Target, a winged helix-turn-helix transcriptional regulator from Pyramidobacter: MDQRDLQGCVAVFKAVAHPARLLILEALAQGELCACKIAELFPELDRTTVSKHLALMVEKNVLRVEKRGVNSYYSLGLTCLPGALECVRRALNGTPRGSADAPEQKCRCGCGGHKEDKK

Starting binder, an antibody Fv: VH: QVQLVQSGAEVKKPGASVKVSCKASGYTFDEYAMHWVRQAPGQGLEWMGYIYPSRGTTKYAQNFQDRVTMTRDTSISTAYMELSRLRSDDTAVYYCARPDPVTAGGGLAYWGQGTTVTVSS VL: DIVMSQSPSSLSASVGDRVTITCKSSQSLLLAILKRNALAWYQQKPGKSPKLLIYWASSRASGVPDRFSGSGSGTDFTLTISSLQPEDFATYYCQQSLKLVTFGQGTKLEIK

Computed backbone of the complex, before any changes:
Amino acid sequence: MDQRDLQGCVAVFKAVAHPARLLILEALAQGELCACKIAELFPELDRTTVSKHLALMVEKNVLRVEKRGVNSYYSLGLTCLPGALECVRRALNGTPRGSADAPEQKCRCGCGGHKEDKK
Amino acid sequence: QVQLVQSGAEVKKPGASVKVSCKASGYTFDEYAMHWVRQAPGQGLEWMGYIYPSRGTTKYAQNFQDRVTMTRDTSISTAYMELSRLRSDDTAVYYCARPDPVTAGGGLAYWGQGTTVTVSS
Amino acid sequence: DIVMSQSPSSLSASVGDRVTITCKSSQSLLLAILKRNALAWYQQKPGKSPKLLIYWASSRASGVPDRFSGSGSGTDFTLTISSLQPEDFATYYCQQSLKLVTFGQGTKLEIK
């Protein structure tokens, strides 16, 4: 991995390293949402705080934004991130590898493909 | 470490006002709503409202709407709750609290130590 | 307003018992986009601030022992303590945060 790729990956991980931003990723995994619907997920946060999170995630290419009339619609720019988040969440919860019910993990973004489990 | 440190106990007469402070540390004050919750002696928790510190926008519980004012001073990371036209049934412990995580249902993870307000005639 | 009802209002139990406390809301607390319920459980001991135990109906807060578990969805929720310890005698509250905030009236857990 060259220096440019390393810096880009660091920027992406920094852009998602916050509870609100991880939940925004999870919410957008099911499709795009307007800014108002995203703000409704965080009734206990200031709307300016939600806007700052969205702006940071767009600046770092984690999200995309499209203005449609007076509304802004957000979608994933890096569609592999929700899958990566789910992978980490399952590992932290100790989900057994090799369970008959566990789906095979796959990266959908092509950003540096993970090899299957070595165990 | 997140800390919420509240002002000291108050004794007030009916008809007066009280202003309780909550000084926050260990996090970005503007990022999270600050909630106020009270508890009368021997009673349950009663939510009063919250303030969004960055713009000072507020939401109040209906039964406090006409008597409560929540403010903040972002330069010292302090939230305030003022309750006016005090009655004896406003005698309670008043708490400030902050949510974590940052979604609905994430709960109020950090609480101040409480401020006892006594309203006696 | 979303009304939160807890039952029982009080109960007596012995160390080692399994106890359950229920909470019902007047409206569904399901946040459909995140597939999570906007419900939390708190423990409060006399003279102390409340302590968050469970968020999103079933997620255990940091530092909360494994004997505490939450379950339920929609309008019906349960807090379970699988093996009661001496330090668990307290009052327990449920709380919704889907539309503003409402607490249940509390459940006092006393030593038998």

The site centres on a target loop, F42 to D46, and the helices nearby. VH holds the loop: its A33 backbone hydrogen-bonds to that of target E44, and its Y52 lies along target P43 to D46. VL covers target L23, A27, L33 and L41, and VL R36 forms a salt bridge with target E26.

Binder residues are marked VH or VL and numbered sequentially along each chain. All structures and outcomes here are computed predictions, not laboratory measurements.

## Round 1: VH S54→Y

Q: Is VH S54→Y worth synthesizing for tighter binding?

A: No, it is predicted to bind worse than the starting design. The serine, in CDR-H2, hydrogen-bonds to target D46, while the tyrosine variant cannot be placed reliably on the target. The ring may be too large for this polar spot.

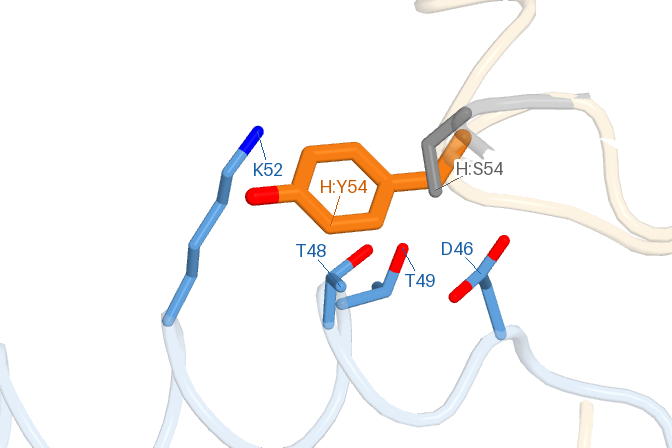
VH S54→Y overlaid on the earlier pose, with the old side chain gray, the new one orange, and target D46, T48, T49 and K52 blue. Throughout, dashed lines are the polar contacts of just the one model drawn; only those that persist from model to model count as bonds in the text.

## Round 2: VH D30→Y

Q: How does binding shift, if at all, with VH D30→Y?

A: Predicted binding shifts downward. The aspartate in CDR-H1 only grazes target T49, and the variant has no dependable pose, so the contacts do not explain the loss.

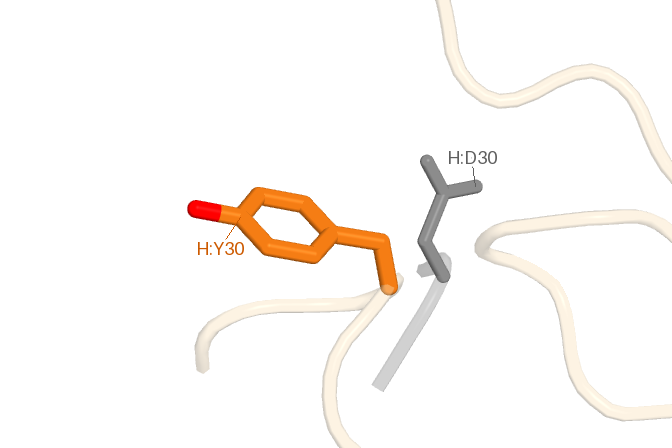
VH D30→Y, with no target residue near enough to draw.

## Round 3: VL S97→A

Q: Is VL S97→A bad news for binding?

A: Yes, modelled binding falls, and the starting design remains the current lead. This CDR-L3 serine lightly brushes target P43 and E44. Its hydroxyl may help organize the binding surface, but the alanine variant's placement is too uncertain to tell.

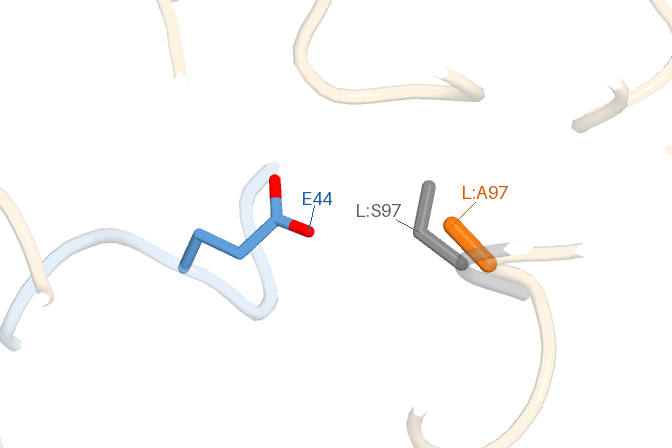
VL S97→A beside target E44.

## Round 4: VL L31→E

Q: Does VL L31→E bind better or worse than the current lead?

A: Far better, by prediction, and it becomes the current lead. The leucine in CDR-L1 has no lasting contact, whereas the glutamate rests against target L41. Hydrogen bonds also appear across the interface, from the VH E31 backbone to target T49 and the D46 backbone, and from VH Y52 to target R47.

Glutamate can pack through its methylene groups while leaving its charge in water. That may suit this position and let the whole Fv settle more closely.

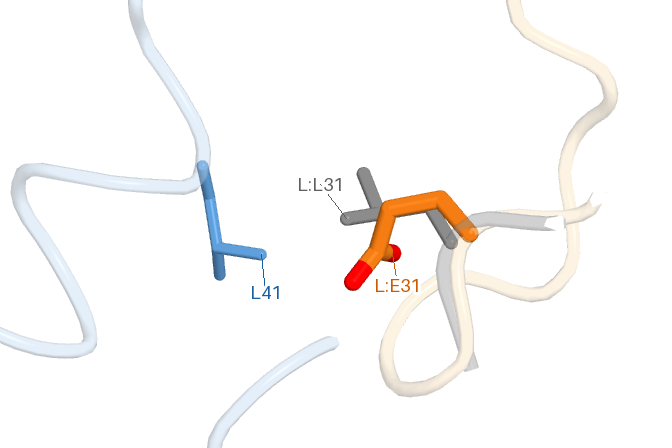
VL L31→E beside target L41.

## Round 5: VH T57→D and VH P99→G

Q: Is a variant with VH T57→D and VH P99→G worth making?

A: Yes, tighter binding is expected, and both substitutions carry forward. VH position 57, in CDR-H2, makes no stable contact either way. In CDR-H3, the proline presses on target E44 but the glycine hardly reaches it, and VH A33 now packs against that glutamate. Removing the ring may give target E44 room to settle, though neither substitution is tested alone.

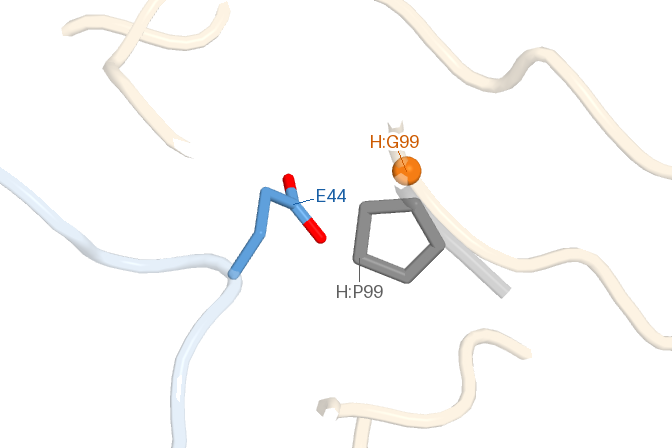
VH P99→G beside target E44.

## Round 6: VH G99→Y and VL I33→L

Q: Which way, if any, do VH G99→Y and VL I33→L move binding?

A: Sharply downward in the prediction, so neither is kept. The tyrosine puts a large ring against target E44, which glycine scarcely meets. In CDR-L1, the leucine keeps the isoleucine's packing with target L33 and L41, loses A27 and K37, and adds a backbone hydrogen bond to Q30. Crowding at target E44 is plausible, but either substitution could contribute.

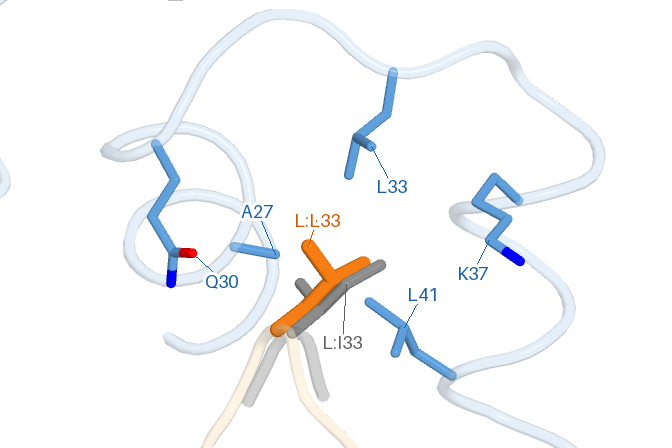
VL I33→L among target A27, Q30, L33, K37 and L41.

## Round 7: VH Y52→I

Q: Does VH Y52→I spell trouble for binding?

A: Yes, computed binding weakens, and the tyrosine stays. From CDR-H2 it hydrogen-bonds to the target P43 backbone and lies against L45 and D46. Isoleucine contacts target E44 instead. Shorter and lacking a polar group, it probably cannot replace either the bond or the broad face of the ring.

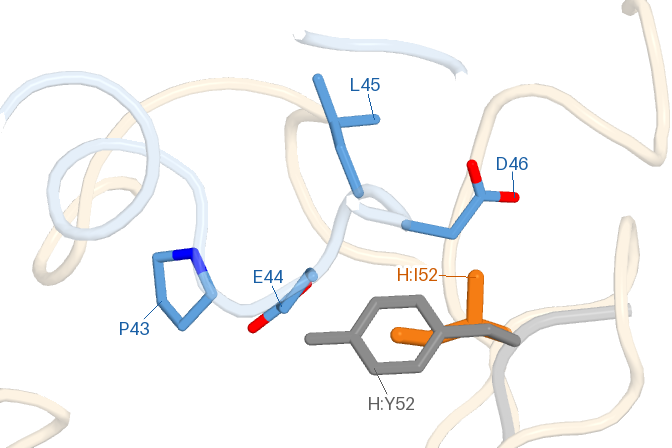
VH Y52→I near target P43, E44, L45 and D46, with the old binder overlaid on the new pose.

## Round 8: VH Y52→H and VL R36→K

Q: Would a variant with VH Y52→H and VL R36→K bind better or worse than the current lead?

A: Worse; predicted binding drops, and the pair is set aside. Histidine preserves the bond to the target P43 backbone and the packing with L45 and D46. Lysine, in CDR-L1, preserves the salt bridge to target E26, and VH S54 gains packing with target D46. The contacts leave the decline unexplained: keeping the same partners does not guarantee the same fit.

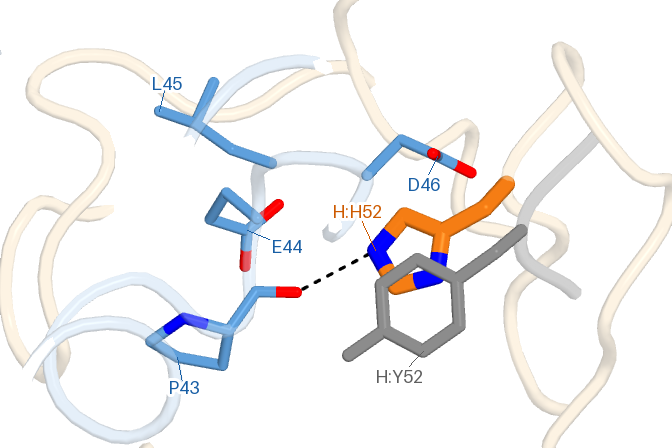
VH Y52→H beside target P43, E44, L45 and D46.

## Round 9: VH G99→R and VH T103→L

Q: If the goal is tighter binding, do VH G99→R and VH T103→L merit synthesis?

A: No, the pair is expected to bind far worse. In the current lead's CDR-H3, the glycine skims target E44 and the threonine has no persistent contact. The variant finds no trustworthy pose. Added bulk may disturb the loop, but this round cannot divide the blame.

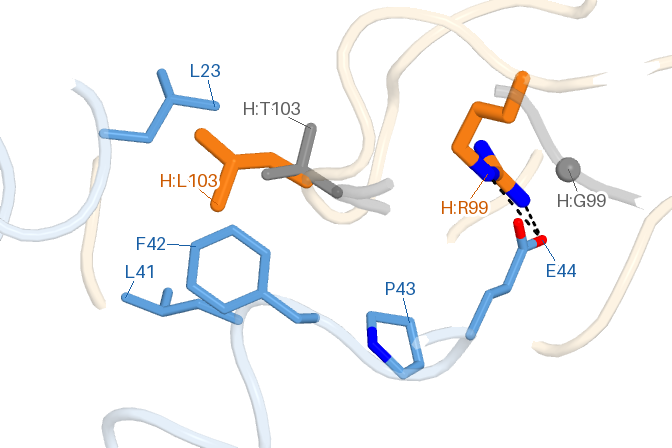
VH T103→L and VH G99→R with target L23, L41, F42, P43 and E44.

## Round 10: VH G99→R

Q: How does binding respond to VH G99→R alone?

A: Modelled binding shifts steeply downward, and glycine is retained. Arginine turns a marginal contact with target E44 into packing and a salt bridge, but the binder moves. VH Y50 gains packing with target E44, and VH Y52 a hydrogen bond to target T49. Lost are the backbone bonds from VH E31 to target D46 and from VH A33 to target E44, along with VH Y32 packing against target L45.

The charge pair apparently cannot pay for displacing the backbone pairing, which suggests that space matters more than charge here.

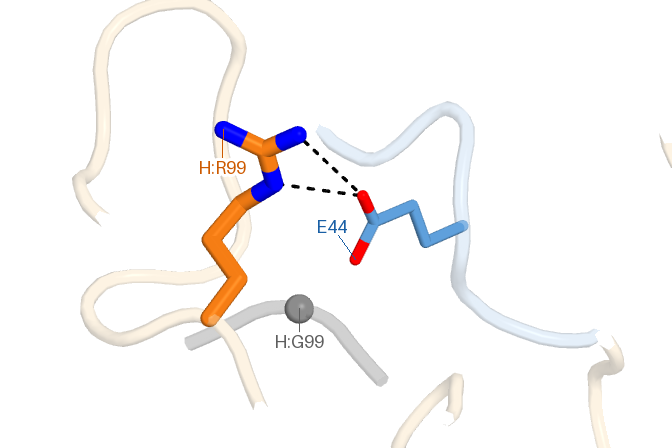
VH G99→R beside target E44.

## Round 11: VH T28→D and VH V102→A

Q: Are VH T28→D and VH V102→A bad news?

A: Neither bad nor good: predicted binding is about the same, and the current lead stands. VH position 28, in CDR-H1, has no regular contact before or after. The CDR-H3 valine has none in this lead either, and alanine only brushes target P19, so there seems little to gain or lose.

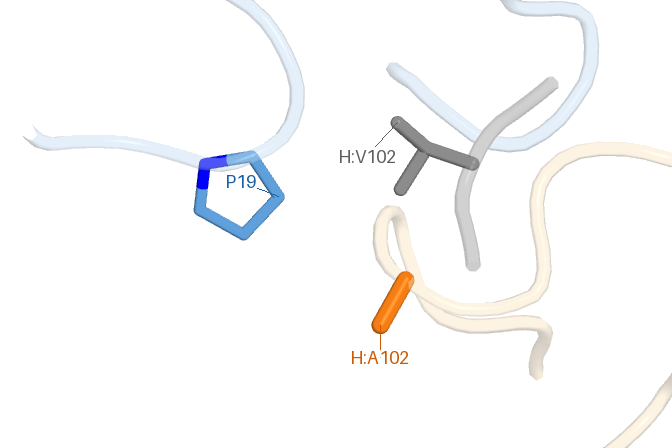
VH V102→A near target P19, with the old binder overlaid on the new pose.

## Round 12: VH A33→I

Q: Is VH A33→I a better or worse binder than the current lead?

A: Worse, as computed, so alanine stays. Both residues pair backbones with target E44 and pack against it from CDR-H1. Isoleucine also reaches target L45, and VH D57 gains a salt bridge to target R47. However, VH Y52 loses its bond to the target P43 backbone and its packing with L45. The branched side chain seems to gain contact at its neighbour's expense.

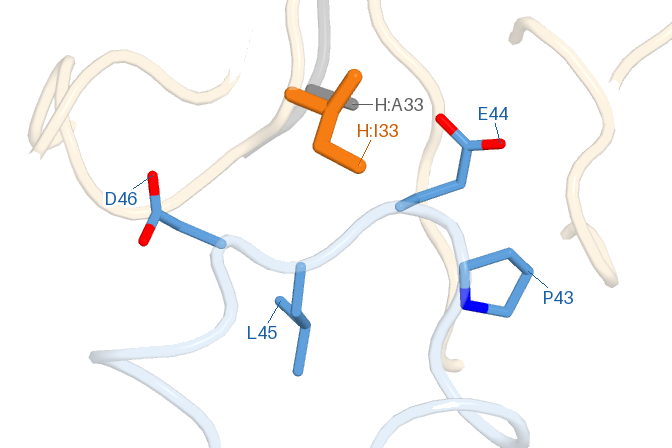
VH A33→I beside target P43, E44, L45 and D46.

## Round 13: VH G106→T and VL A38→Y

Q: Is it worth synthesizing VH G106→T together with VL A38→Y?

A: Yes, binding is predicted to improve, and this variant becomes the current lead. In CDR-L1, alanine makes no firm contact, while tyrosine hydrogen-bonds to the target L41 backbone. VH position 106, in CDR-H3, has no consistent contact in either form. The tyrosine's reach is the likelier explanation, though the threonine could help by shaping its loop.

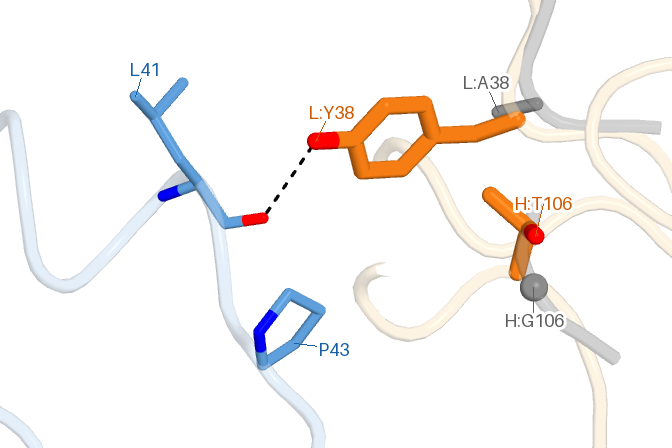
VL A38→Y and VH G106→T with target L41 and P43.

## Round 14: VH D30→K and VL Y38→I

Q: Does binding shift with VH D30→K and VL Y38→I?

A: It shifts downward in the model, and neither is adopted. Lysine, like aspartate, only skirts target D46 and T49. Isoleucine gives up the tyrosine's bond to the target L41 backbone. Elsewhere, VH E31 trades its backbone bond to target T49 for packing, VH Y52 stops packing against target R47, and VH S54 loses a hydrogen bond to target T48. The missing hydroxyl and the charge reversal may both matter.

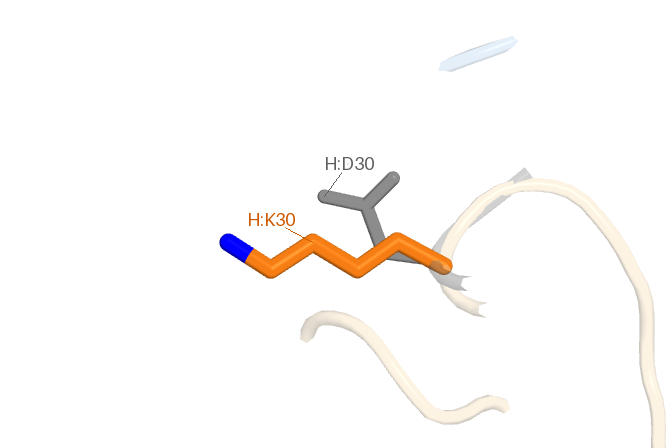
VH D30→K, with no target residue close enough to show.

## Round 15: VH A104→L and VH G105→N

Q: Do VH A104→L and VH G105→N hurt binding?

A: Yes, expected binding is weaker, and the current lead is unchanged. In CDR-H3, alanine lightly touches target L23 and L41 to P43, while leucine packs against P19, A20, L23 and L45. Asparagine keeps glycine's faint contacts with target P43 and E44 and adds others with L23 and L41. VL Y38 gains packing with target P43, but VH V102 loses it with target P19. The larger residues may unsettle the loop, though the contacts give no clear cause.

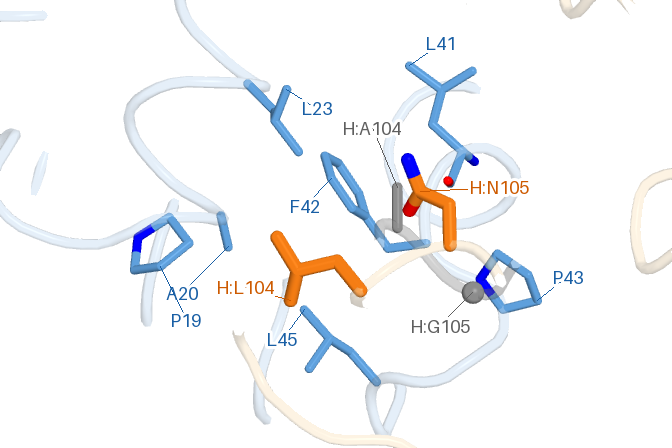
VH A104→L and VH G105→N among target P19, A20, L23, L41, F42, P43 and L45.

## The final design

The best design overall comes from round 13 and is predicted to bind far better than the start. It carries VH T57→D, P99→G and G106→T, with VL L31→E and A38→Y.

Final sequence: VH: QVQLVQSGAEVKKPGASVKVSCKASGYTFDEYAMHWVRQAPGQGLEWMGYIYPSRGDTKYAQNFQDRVTMTRDTSISTAYMELSRLRSDDTAVYYCARGDPVTAGTGLAYWGQGTTVTVSS VL: DIVMSQSPSSLSASVGDRVTITCKSSQSLLEAILKRNYLAWYQQKPGKSPKLLIYWASSRASGVPDRFSGSGSGTDFTLTISSLQPEDFATYYCQQSLKLVTFGQGTKLEIK

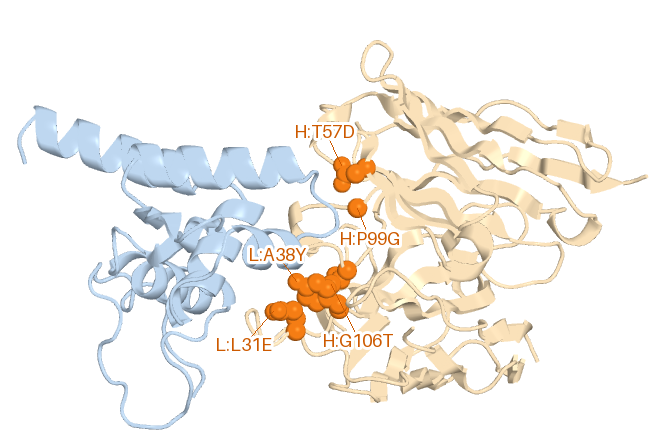
The final complex, with the target pale blue, the binder pale orange, and side chains that differ from the start as orange spheres.

## What this target wants

The predictions favor a close backbone fit along the target loop, with VH A33 paired to target E44 and VH E31 to target D46. VH H35 also hydrogen-bonds to target E44. Around that glutamate, small side chains do best: alanine at VH 33 and glycine at VH 99. Tyrosine is preferred at VH 52, where it bonds to the target P43 backbone and covers L45 to R47, and a small polar serine suits VH 54, beside target D46 and T48.

On the VL side, the favored arrangement surrounds target L41, with glutamate at VL 31, the clearest single gain, and probably tyrosine at VL 38 to reach the backbone. Hydrophobic VL I33, L34 and W56 cover the patch formed by target L23, A27, L33 and L41, while VL R36 pairs with target E26.

The predictions argue against bulk at VH 33, 54 and especially 99, and against enlarging VH 104 and 105 together. They also favor keeping VH D30 and VL S97, despite their slight contacts. An extra salt bridge or more packing is not expected to help if it displaces the hydrogen bonds to the backbone of the target loop.